Editing a nanobody against a bacterial ABC transporter subunit

The nanobody covered a loop rich in phenylalanine and proline, along with nearby helices, on the ATP-binding protein of a bacterial high-affinity branched-chain amino acid ABC transporter. All structures and binding outcomes here were computed, and none was checked by experiment.

Target sequence: MLTVRKLDAFYGEIQTLHGIDLDVLEGEVVSVVGANAAGKTTLLNAISGTVERYGRVSFFDQDIGTLPPHAIARHGLVQVPEGRRLFPFMTVRENLELGAFAPHARAHRAESLEKVFDLMPRLRERSGQLAGSMSGGEQQMCAIGRALMAKPRAIMFDEPTLGLAPIMVDVVFKLVRSIKETGITILLVEQNVKHSLAMSDRGYVLENGHIVLSGPAADLLTDPRLKEAYLGG

Starting nanobody: EVQLVESGGGLVQPGGSLTLSCAASGSISSINELAWYRQAPGKKRELVAGISRSGRTYYMDSVKGRFTISRDNAKNSVYLQMNSLRAEDTAVYYCAAYVLLFINVYVYWGQGTLVTVSS

Modelled complex:
């Protein structure tokens, strides 16, 4: 479904990703894990077309590697970036409705909004409230809801639990699981190796811009190399 | 890519007035909201005032009635008119631009301009 082959990515003259290969199959949850600065965000940005990249990126057998970011998003591949990226002076509802930008998403905006509210009843309660007045965890849920309003075929999450209180981390992971159950394909970038792999079908370990380990998530959770480097052991 | 440059800061007596300006350049057509933040020494950066593309405004409680935010889309600028200044308004003031790229919001910051209210 999403296929990345020999992906290189650059910030100016600095190469950040080196020949990345990965796949995300339809309906799958795949995690990319690694230390801070390993290239996790750059990987998502390269797939989304917001950084200089080379190689092949295919989505449903279509080459998206040369498309601009807005065209990629119109194909149903959307990214939820790191942080709580809302317009603070718009209401929760107004922020959510901005996600329905493509014609197919706009045509179902009311239906999609109701589904978002069913998944996240807290957003319904606060729909008329300014987004900036919500807690960080609630803002993160709103950002995820906006991505759902785009009627995506796949969502890429960039550290969706970063900076959240532990109780809100659990709430956000539970939400991501609920999204998977609706059939949406998920690529999850997380620093928390144990939690992200535990909810994933397969994983990739990214170090210094290289994939150094990959496989079924259950196998990775018991791999001595991963336990020693990332799981406290 | 959006660059923001603040100006208009300086020293003023209590009860005085200043107008802060922020000039935007780069990919300015995508700017949706503009805001002024401030940061006093040893304190967290706080939102002071904001303005949307449609002209909807927001003010923190302590500045309501004293500060007025405005924007000039032709000049790609945002202004903060600060009246009845108090010692508590002393801070570095930062301009922020909120940009919509597809479904995602990005924030760009200026480098700040110092406002000192002191007799």
């Amino acid at each position: 479904m999403l296929t990345v082959r020999k992906l290189d990515a650059f910030y100016g003259e600095i190469q950040t990703l080196h020949g990345i290969d990965l796949d995300v199959l339809e309906g799958e949850v795949v995690s990319v894990v690694g230390a801070n600065a390993a290239g996790k965000t750059t990987l998502l940005n390269a797939i989304s077309g917001t950084v200089e990249r080379y190689g092949r990126v295919s989505f449903f057998d279509q080459d998206i590697g040369t498309l601009p970011p807005h065209a990629i998003a119109r194909h149903g591949l959307v990214q939820v970036p790191e942080g709580r990226r809302l317009f603070p002076f718009m209401t929760v509802r107004e922020n959510l409705e901005l996600g329905a930008f493509a014609p197919h998403a706009r045509a179902h905006r009311a239906e999609s909004l109701e589904k978002v509210f069913d998944l996240m009843p807290r957003l319904r309660e606060r729909s008329g409230q300014l987004a900036g007045s919500m807690s960080g965890g609630e803002q993160q849920m709103c950002a995820i809801g906006r991505a759902l309003m785009a009627k995506p075929r796949a969502i890429m999450f960039d550290e969706p639990t970063l900076g959240l209180a532990p109780i809100m981390v659990d709430v956000v992971f539970k939400l991501v699981r609920s999204i998977k159950e609706t059939g949406i394909t998920i690529l999850l970038v997380e620093q928390n190796v144990k939690h992200s792999l535990a909810m994933s079908d397969r994983g990739y370990v990214l170090e210094n811009g290289h994939i150094v380990l990959s496989g079924p998530a259950a196998d990775l959770l018991t791999d001595p190399r991963l336990k020693e480097a990332y799981l406290g052991g | 890519e959006v660059q923001l440059v603040e100006s208009g800061g300086g020293l003023v007596q209590p009860g005085g007035s200043l107008t802060l300006s922020c000039a935007a350049s780069g990919s300015i057509s995508s700017i949706n909201e503009l805001a002024w933040y401030r940061q006093a020494p040893g304190k967290k950066r706080e939102l002071v005032a904001g303005i949307s593309r449609s002209g909807r405004t927001y003010y923190m409680d302590s500045v309501k009635g004293r500060f007025t935010i405005s924007r000039d889309n032709a000049k790609n600028s945002v202004y903060l008119q600060m009246n009845s200044l108090r010692a508590e308004d002393t801070a570095v003031y930062y301009c922020a631009a909120y940009v919509l790229l597809f479904i995602n919001v990005y924030v760009y910051w200026g480098q700040g301009t110092l406002v000192t209210v002191s007799s």

Numbering ran sequentially along each chain, not by an antibody scheme. Each mutant was built on and compared with the incumbent, the best nanobody so far.

Mutant 1 was I51->R/N104->T. In CDR2, I51 grazed target F89; in CDR3, N104 lay against target P81 and hydrogen-bonded to the Q79 backbone. Computed binding went down. Threonine kept P81 but lost the hydrogen bond, a plausible cost, while arginine gained nothing.

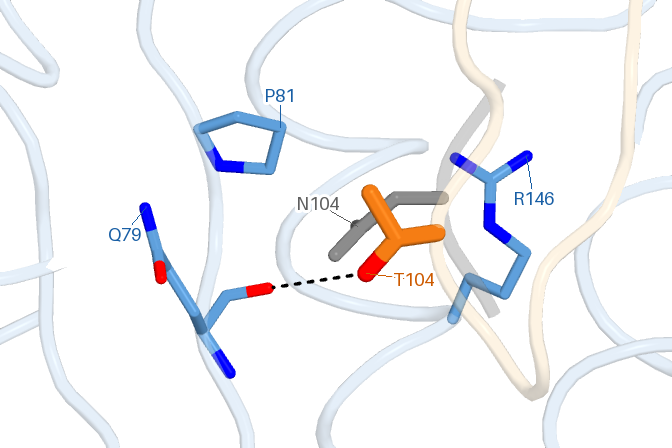
N104->T near target Q79 and P81, with the old side chain gray, the new one orange and target residues blue. Each close-up shows one of several predicted models, with close polar atoms joined by dashes; the text goes by what most predictions agree on, which may be fewer bonds.

Mutant 2 carried V99->E/F102->Y/I103->G in CDR3. V99 skimmed target F87, and F102 rested on target P69 and H70. I103 occupied a pocket of target V78, G99, F101 and A147, its backbone hydrogen-bonded to R146. The set was predicted to weaken binding. Tyrosine and glutamate preserved the old contacts, whereas glycine gave up the pocket and the bond. That loss could not be separated from the new charge at 99.

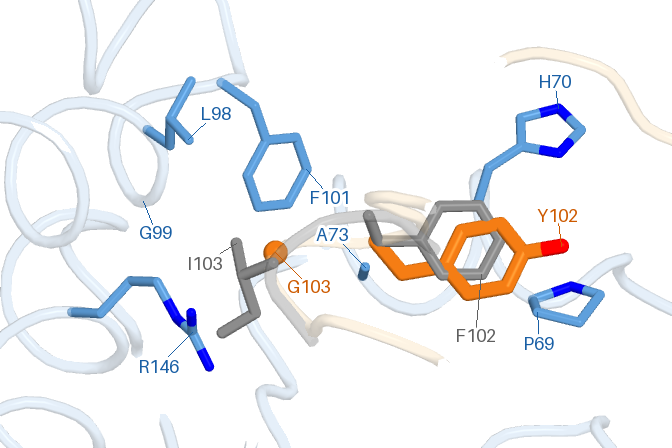
I103->G and F102->Y beside target P69, H70, F101 and R146.

Mutant 3 combined E33->F/F102->W/V105->W. E33 in CDR1 touched target F87 and F89 and bonded to the F89 backbone, F102 met target P69 and H70, and V105 in CDR3 lay along target R85, L86 and F87. Computed binding fell sharply. The nanobody could not be placed reliably, perhaps because the larger rings did not fit.

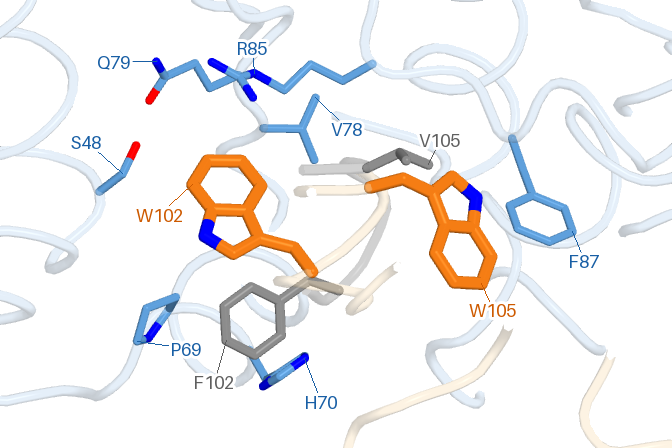
V105->W and F102->W with target P69, H70, R85 and F87.

Mutant 4, N32->T/V105->L, changed a CDR1 asparagine resting on target F87 and the valine beside target R85 through F87. It was predicted to impair binding severely. No dependable bound arrangement emerged. Crowding at 105 would fit both this result and the previous one, though neither isolated it.

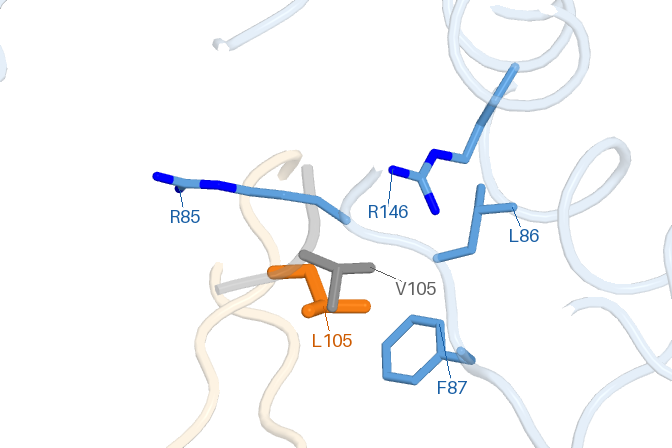
V105->L alongside target R85, L86 and F87.

Mutant 5 introduced G50->W/R56->H/N104->M. In CDR2, G50 brushed target F89, and R56 bonded to that residue's backbone and formed a salt bridge with target E94. N104 engaged target Q79 and P81. Computed binding dropped steeply. The model was too uncertain to read, but losing the bridge or forcing tryptophan into a glycine's space could have contributed.

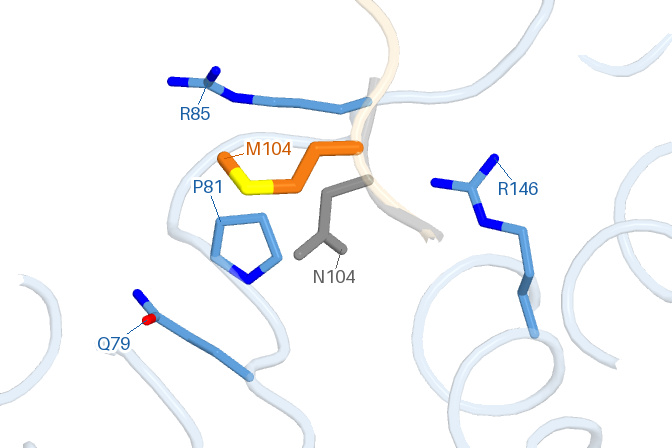
N104->M amid target Q79, P81 and R85.

Mutant 6 was N32->L/F102->A, replacing the asparagine on target F87 and the ring on target P69 and H70. The pair was predicted to strengthen binding, and this became the incumbent. L32 reached target M90 as well as F87. A102 made only glancing contact, but binder L101 settled onto target P69. Leucine probably suited its greasy neighbors better than asparagine, although neither edit was tested alone.

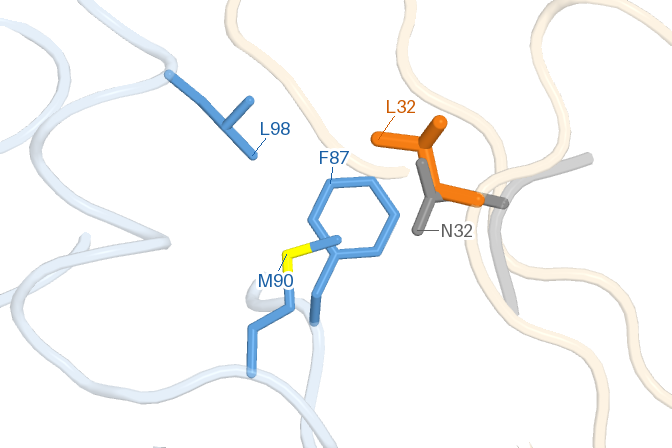
N32->L near target F87, M90 and L98.

Mutant 7 brought E33->Q/I103->L/Y106->H. E33 had been bonding to the backbones of target F89 and M90, I103 filled its pocket, and Y106 in CDR3 grazed target T50 and R85. Computed binding went far down. Glutamine lost the M90 bond, leucine lost target A147, histidine had no steady partner, and binder L101 left target P69. An amide may hold backbone NH groups less well than a carboxylate does.

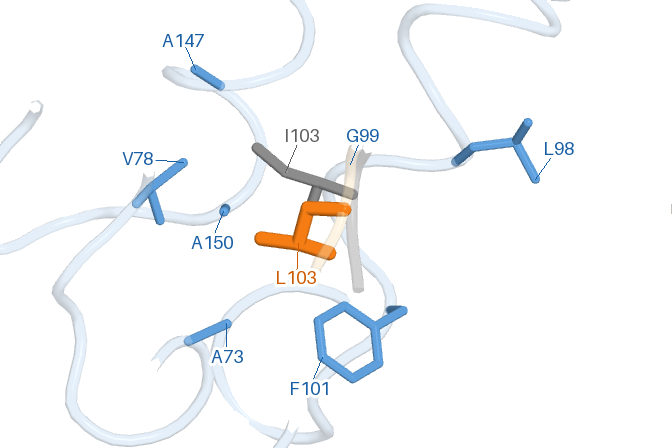
I103->L among target V78, G99, F101 and A147.

Mutant 8, Y58->A/Y98->K, replaced a CDR2 tyrosine on target F89 and a CDR3 tyrosine on target F87 and P88. These edits were predicted to weaken binding. Yet both positions kept their partners, lysine added a hydrogen bond to the target L86 backbone, and binder L32 and L100 reached target L98. The contacts did not explain the decline.

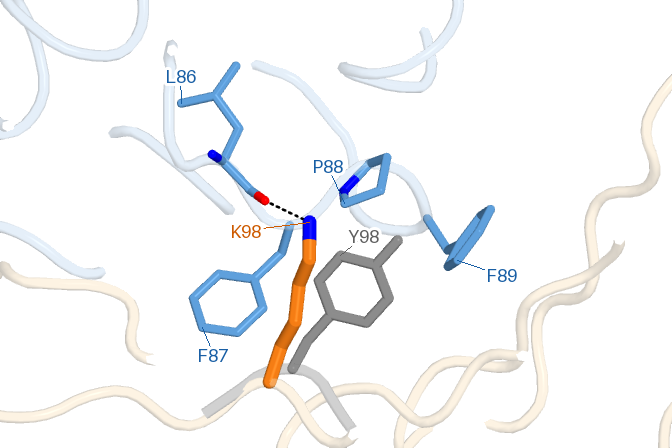
Y98->K beside target L86, F87 and P88.

Mutant 9 carried Y98->R/L101->F/Y106->F. Y98 sat on target F87 and P88, L101 on target P69, and Y106 at the fringe of target T50 and R85. Computed binding declined. Positions 98 and 101 held their contacts, but F106 had no consistent partner, and binder N104 lost its bond to target Q79. A shift in CDR3 may have outweighed added packing on target L98.

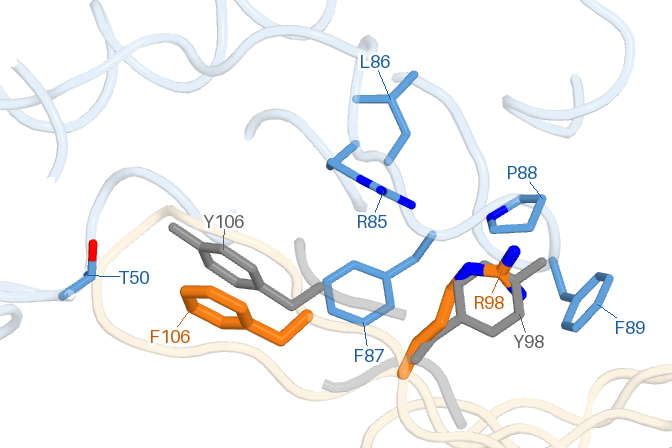
Y98->R and Y106->F with target T50, R85, F87 and P88.

Mutant 10 was L101->M/I103->W/V105->L, at residues touching target P69, the V78 pocket and R85 through F87, respectively. A large loss of binding was predicted. The complex had no trustworthy geometry, as with the earlier enlargements of V105, and tryptophan may also have overfilled the pocket.

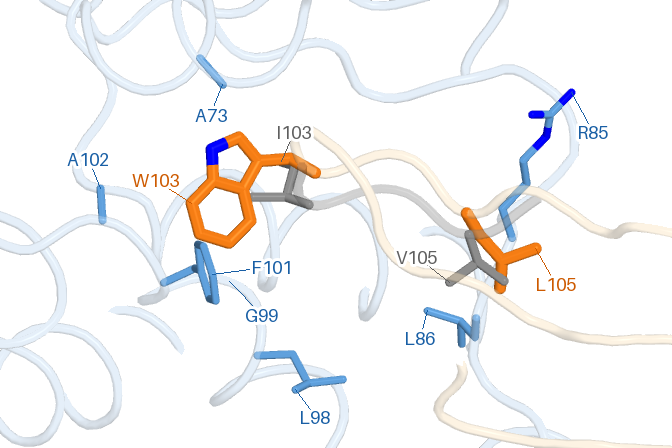
I103->W and V105->L near target R85, L86, G99 and F101.

Mutant 11 combined I103->L/N104->D/Y106->H. I103 held the pocket, N104 met target Q79 and P81, and Y106 skimmed target T50 and R85. The combination was predicted to impair binding. Aspartate traded the Q79 bond for a salt bridge with target R85, and leucine again missed target A147. The new charge pair apparently did not repay those losses.

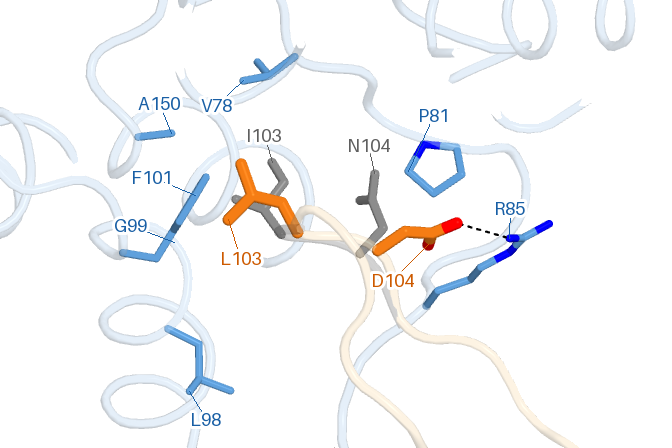
I103->L and N104->D with target V78, P81, R85 and F101.

Mutant 12 introduced S52->I/Y58->A/A102->Y. S52 in CDR2 had no stable partner, Y58 lay on target F89, and A102 brushed target P69, H70 and A73. Computed binding went up, and all three edits passed into the incumbent. I52 met target M90, while Y102 covered target P69 and H70 and bonded to the H70 backbone. Binder E33 and framework L47 gained target P88, and framework M60 gained target F89, although E33 lost its M90 bond and binder L101 left P69. Trimming position 58 may have let the loop sit closer, but that edit had not sufficed in mutant 8.

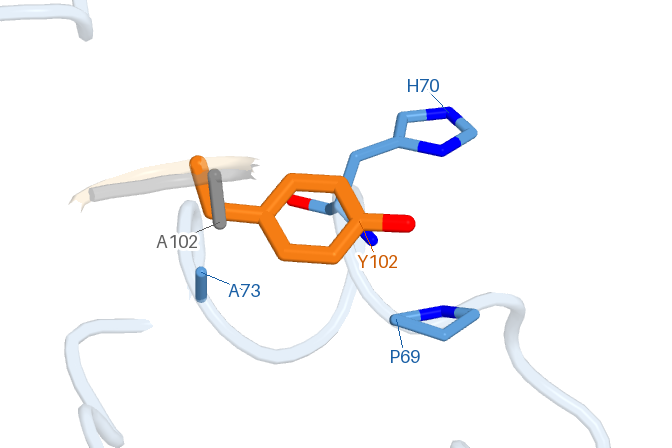
A102->Y beside target P69, H70 and A73.

Mutant 13, I52->S/A58->Y/I103->F, altered the residues on target M90, on target F89 and in the pocket. It was predicted to weaken binding greatly. Serine released M90, and the recently gained P88 and F89 contacts vanished, though binder E33 recovered its M90 bond. Phenylalanine touched target A73, V78 and F101 without the R146 bond, suggesting that the ring sat differently in the pocket.

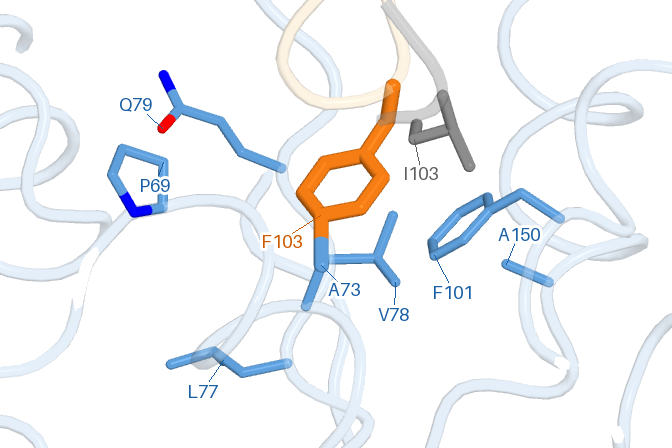
I103->F among target A73, V78 and F101.

Mutant 14 was R53->S/A58->Y/I103->L. R53 in CDR2 made no lasting contact, A58 touched target F89, and I103 sat in the pocket. Computed binding again fell a long way. Serine found no partner, and leucine lost target A147 and the R146 bond. Tyrosine added target L130, but binder L47 and M60 lost target P88 and F89, respectively, as though the ring held the framework away.

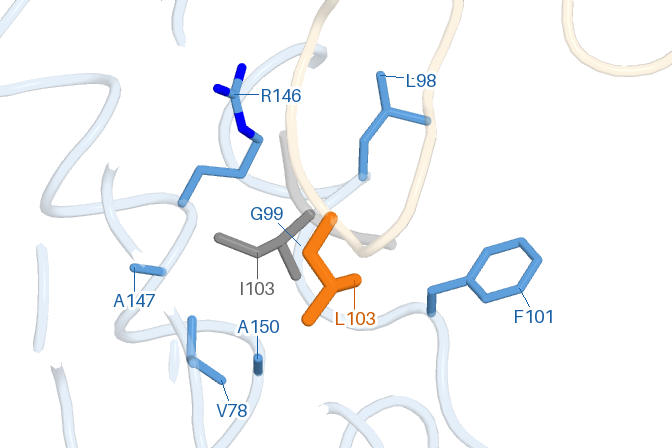
I103->L near target V78, F101, R146 and A147.

Mutant 15 carried E33->Q/A35->S/Y102->H. E33 lay along target F87 through F89, A35 in CDR1 touched target F89, and Y102 covered target P69 and H70. The prediction was for weaker binding. Histidine kept tyrosine's contacts and added target A73, but glutamine lost F87, serine scarcely reached F89, and binder M60 left it. A looser hold on the target loop seemed the likeliest cause.

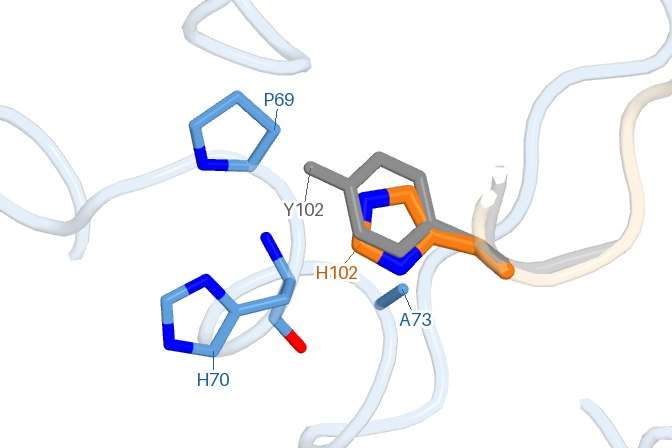
Y102->H with target P69, H70 and A73.

Mutant 16 combined A35->V/Y98->K/I103->G. A35 touched target F89, Y98 rested on target F87 and P88, and I103 filled the pocket and bonded to target R146. The set was predicted to improve binding and was kept. Valine added target P88, lysine retained its site's packing and bonded to the target L86 backbone, and binder E33 regained its bond to target M90. Glycine vacated the pocket. Since Y98->K and I103->G had each appeared in a losing mutant, context probably mattered, with a closer grip on the loop perhaps making the pocket dispensable.

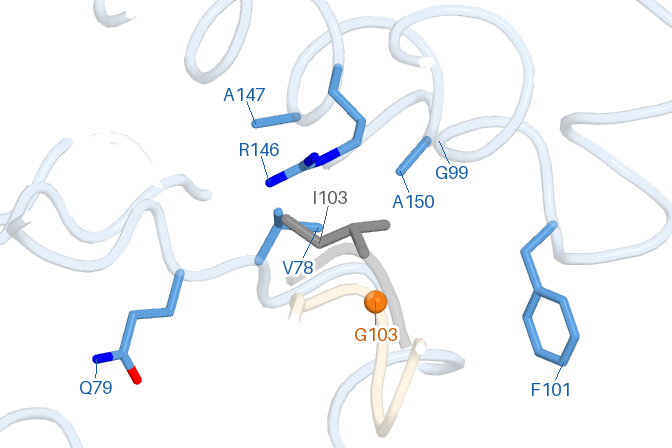
I103->G amid target V78, F101, R146 and A147.

Mutant 16 was the best design overall, with a confidently modelled interface and computed binding far above the start. It carried N32->L/A35->V/S52->I/Y58->A/Y98->K/F102->Y/I103->G.

Final nanobody: EVQLVESGGGLVQPGGSLTLSCAASGSISSILELVWYRQAPGKKRELVAGIIRSGRTAYMDSVKGRFTISRDNAKNSVYLQMNSLRAEDTAVYYCAAKVLLYGNVYVYWGQGTLVTVSS

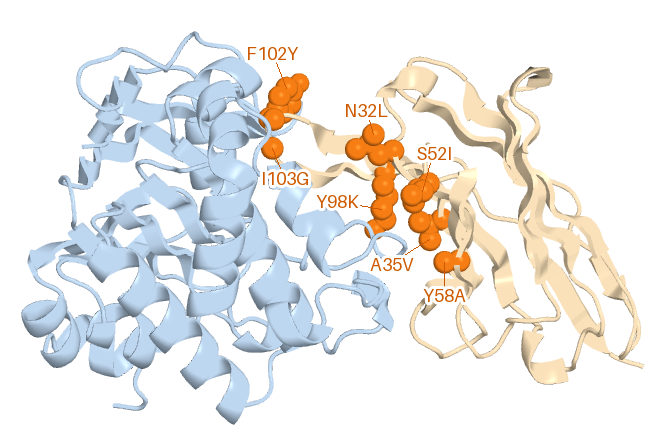
The final complex, with the target pale blue, the binder pale orange and side chains that differ from the start as orange spheres.

The predictions favored a binder that enclosed the target loop from R85 to M90, though every edit was judged in company. Aliphatic side chains at binder 32, 35 and 52, supported by L47, M60, L100 and V105, matched that largely hydrophobic surface, with a small residue at 58 apparently leaving room. Binder E33 and K98 hydrogen-bonded to the loop's backbone, and R56 paired with target E94. Farther out, binder Y102 covered target T50, P69 and H70, and N104 rested on target P81.

The predictions disfavored mutants that enlarged binder V105, replaced E33 or N104, or restored tyrosine at 58. At 103, isoleucine or, in the final setting, glycine was acceptable, whereas leucine and aromatic rings appeared only in mutants with weaker computed binding.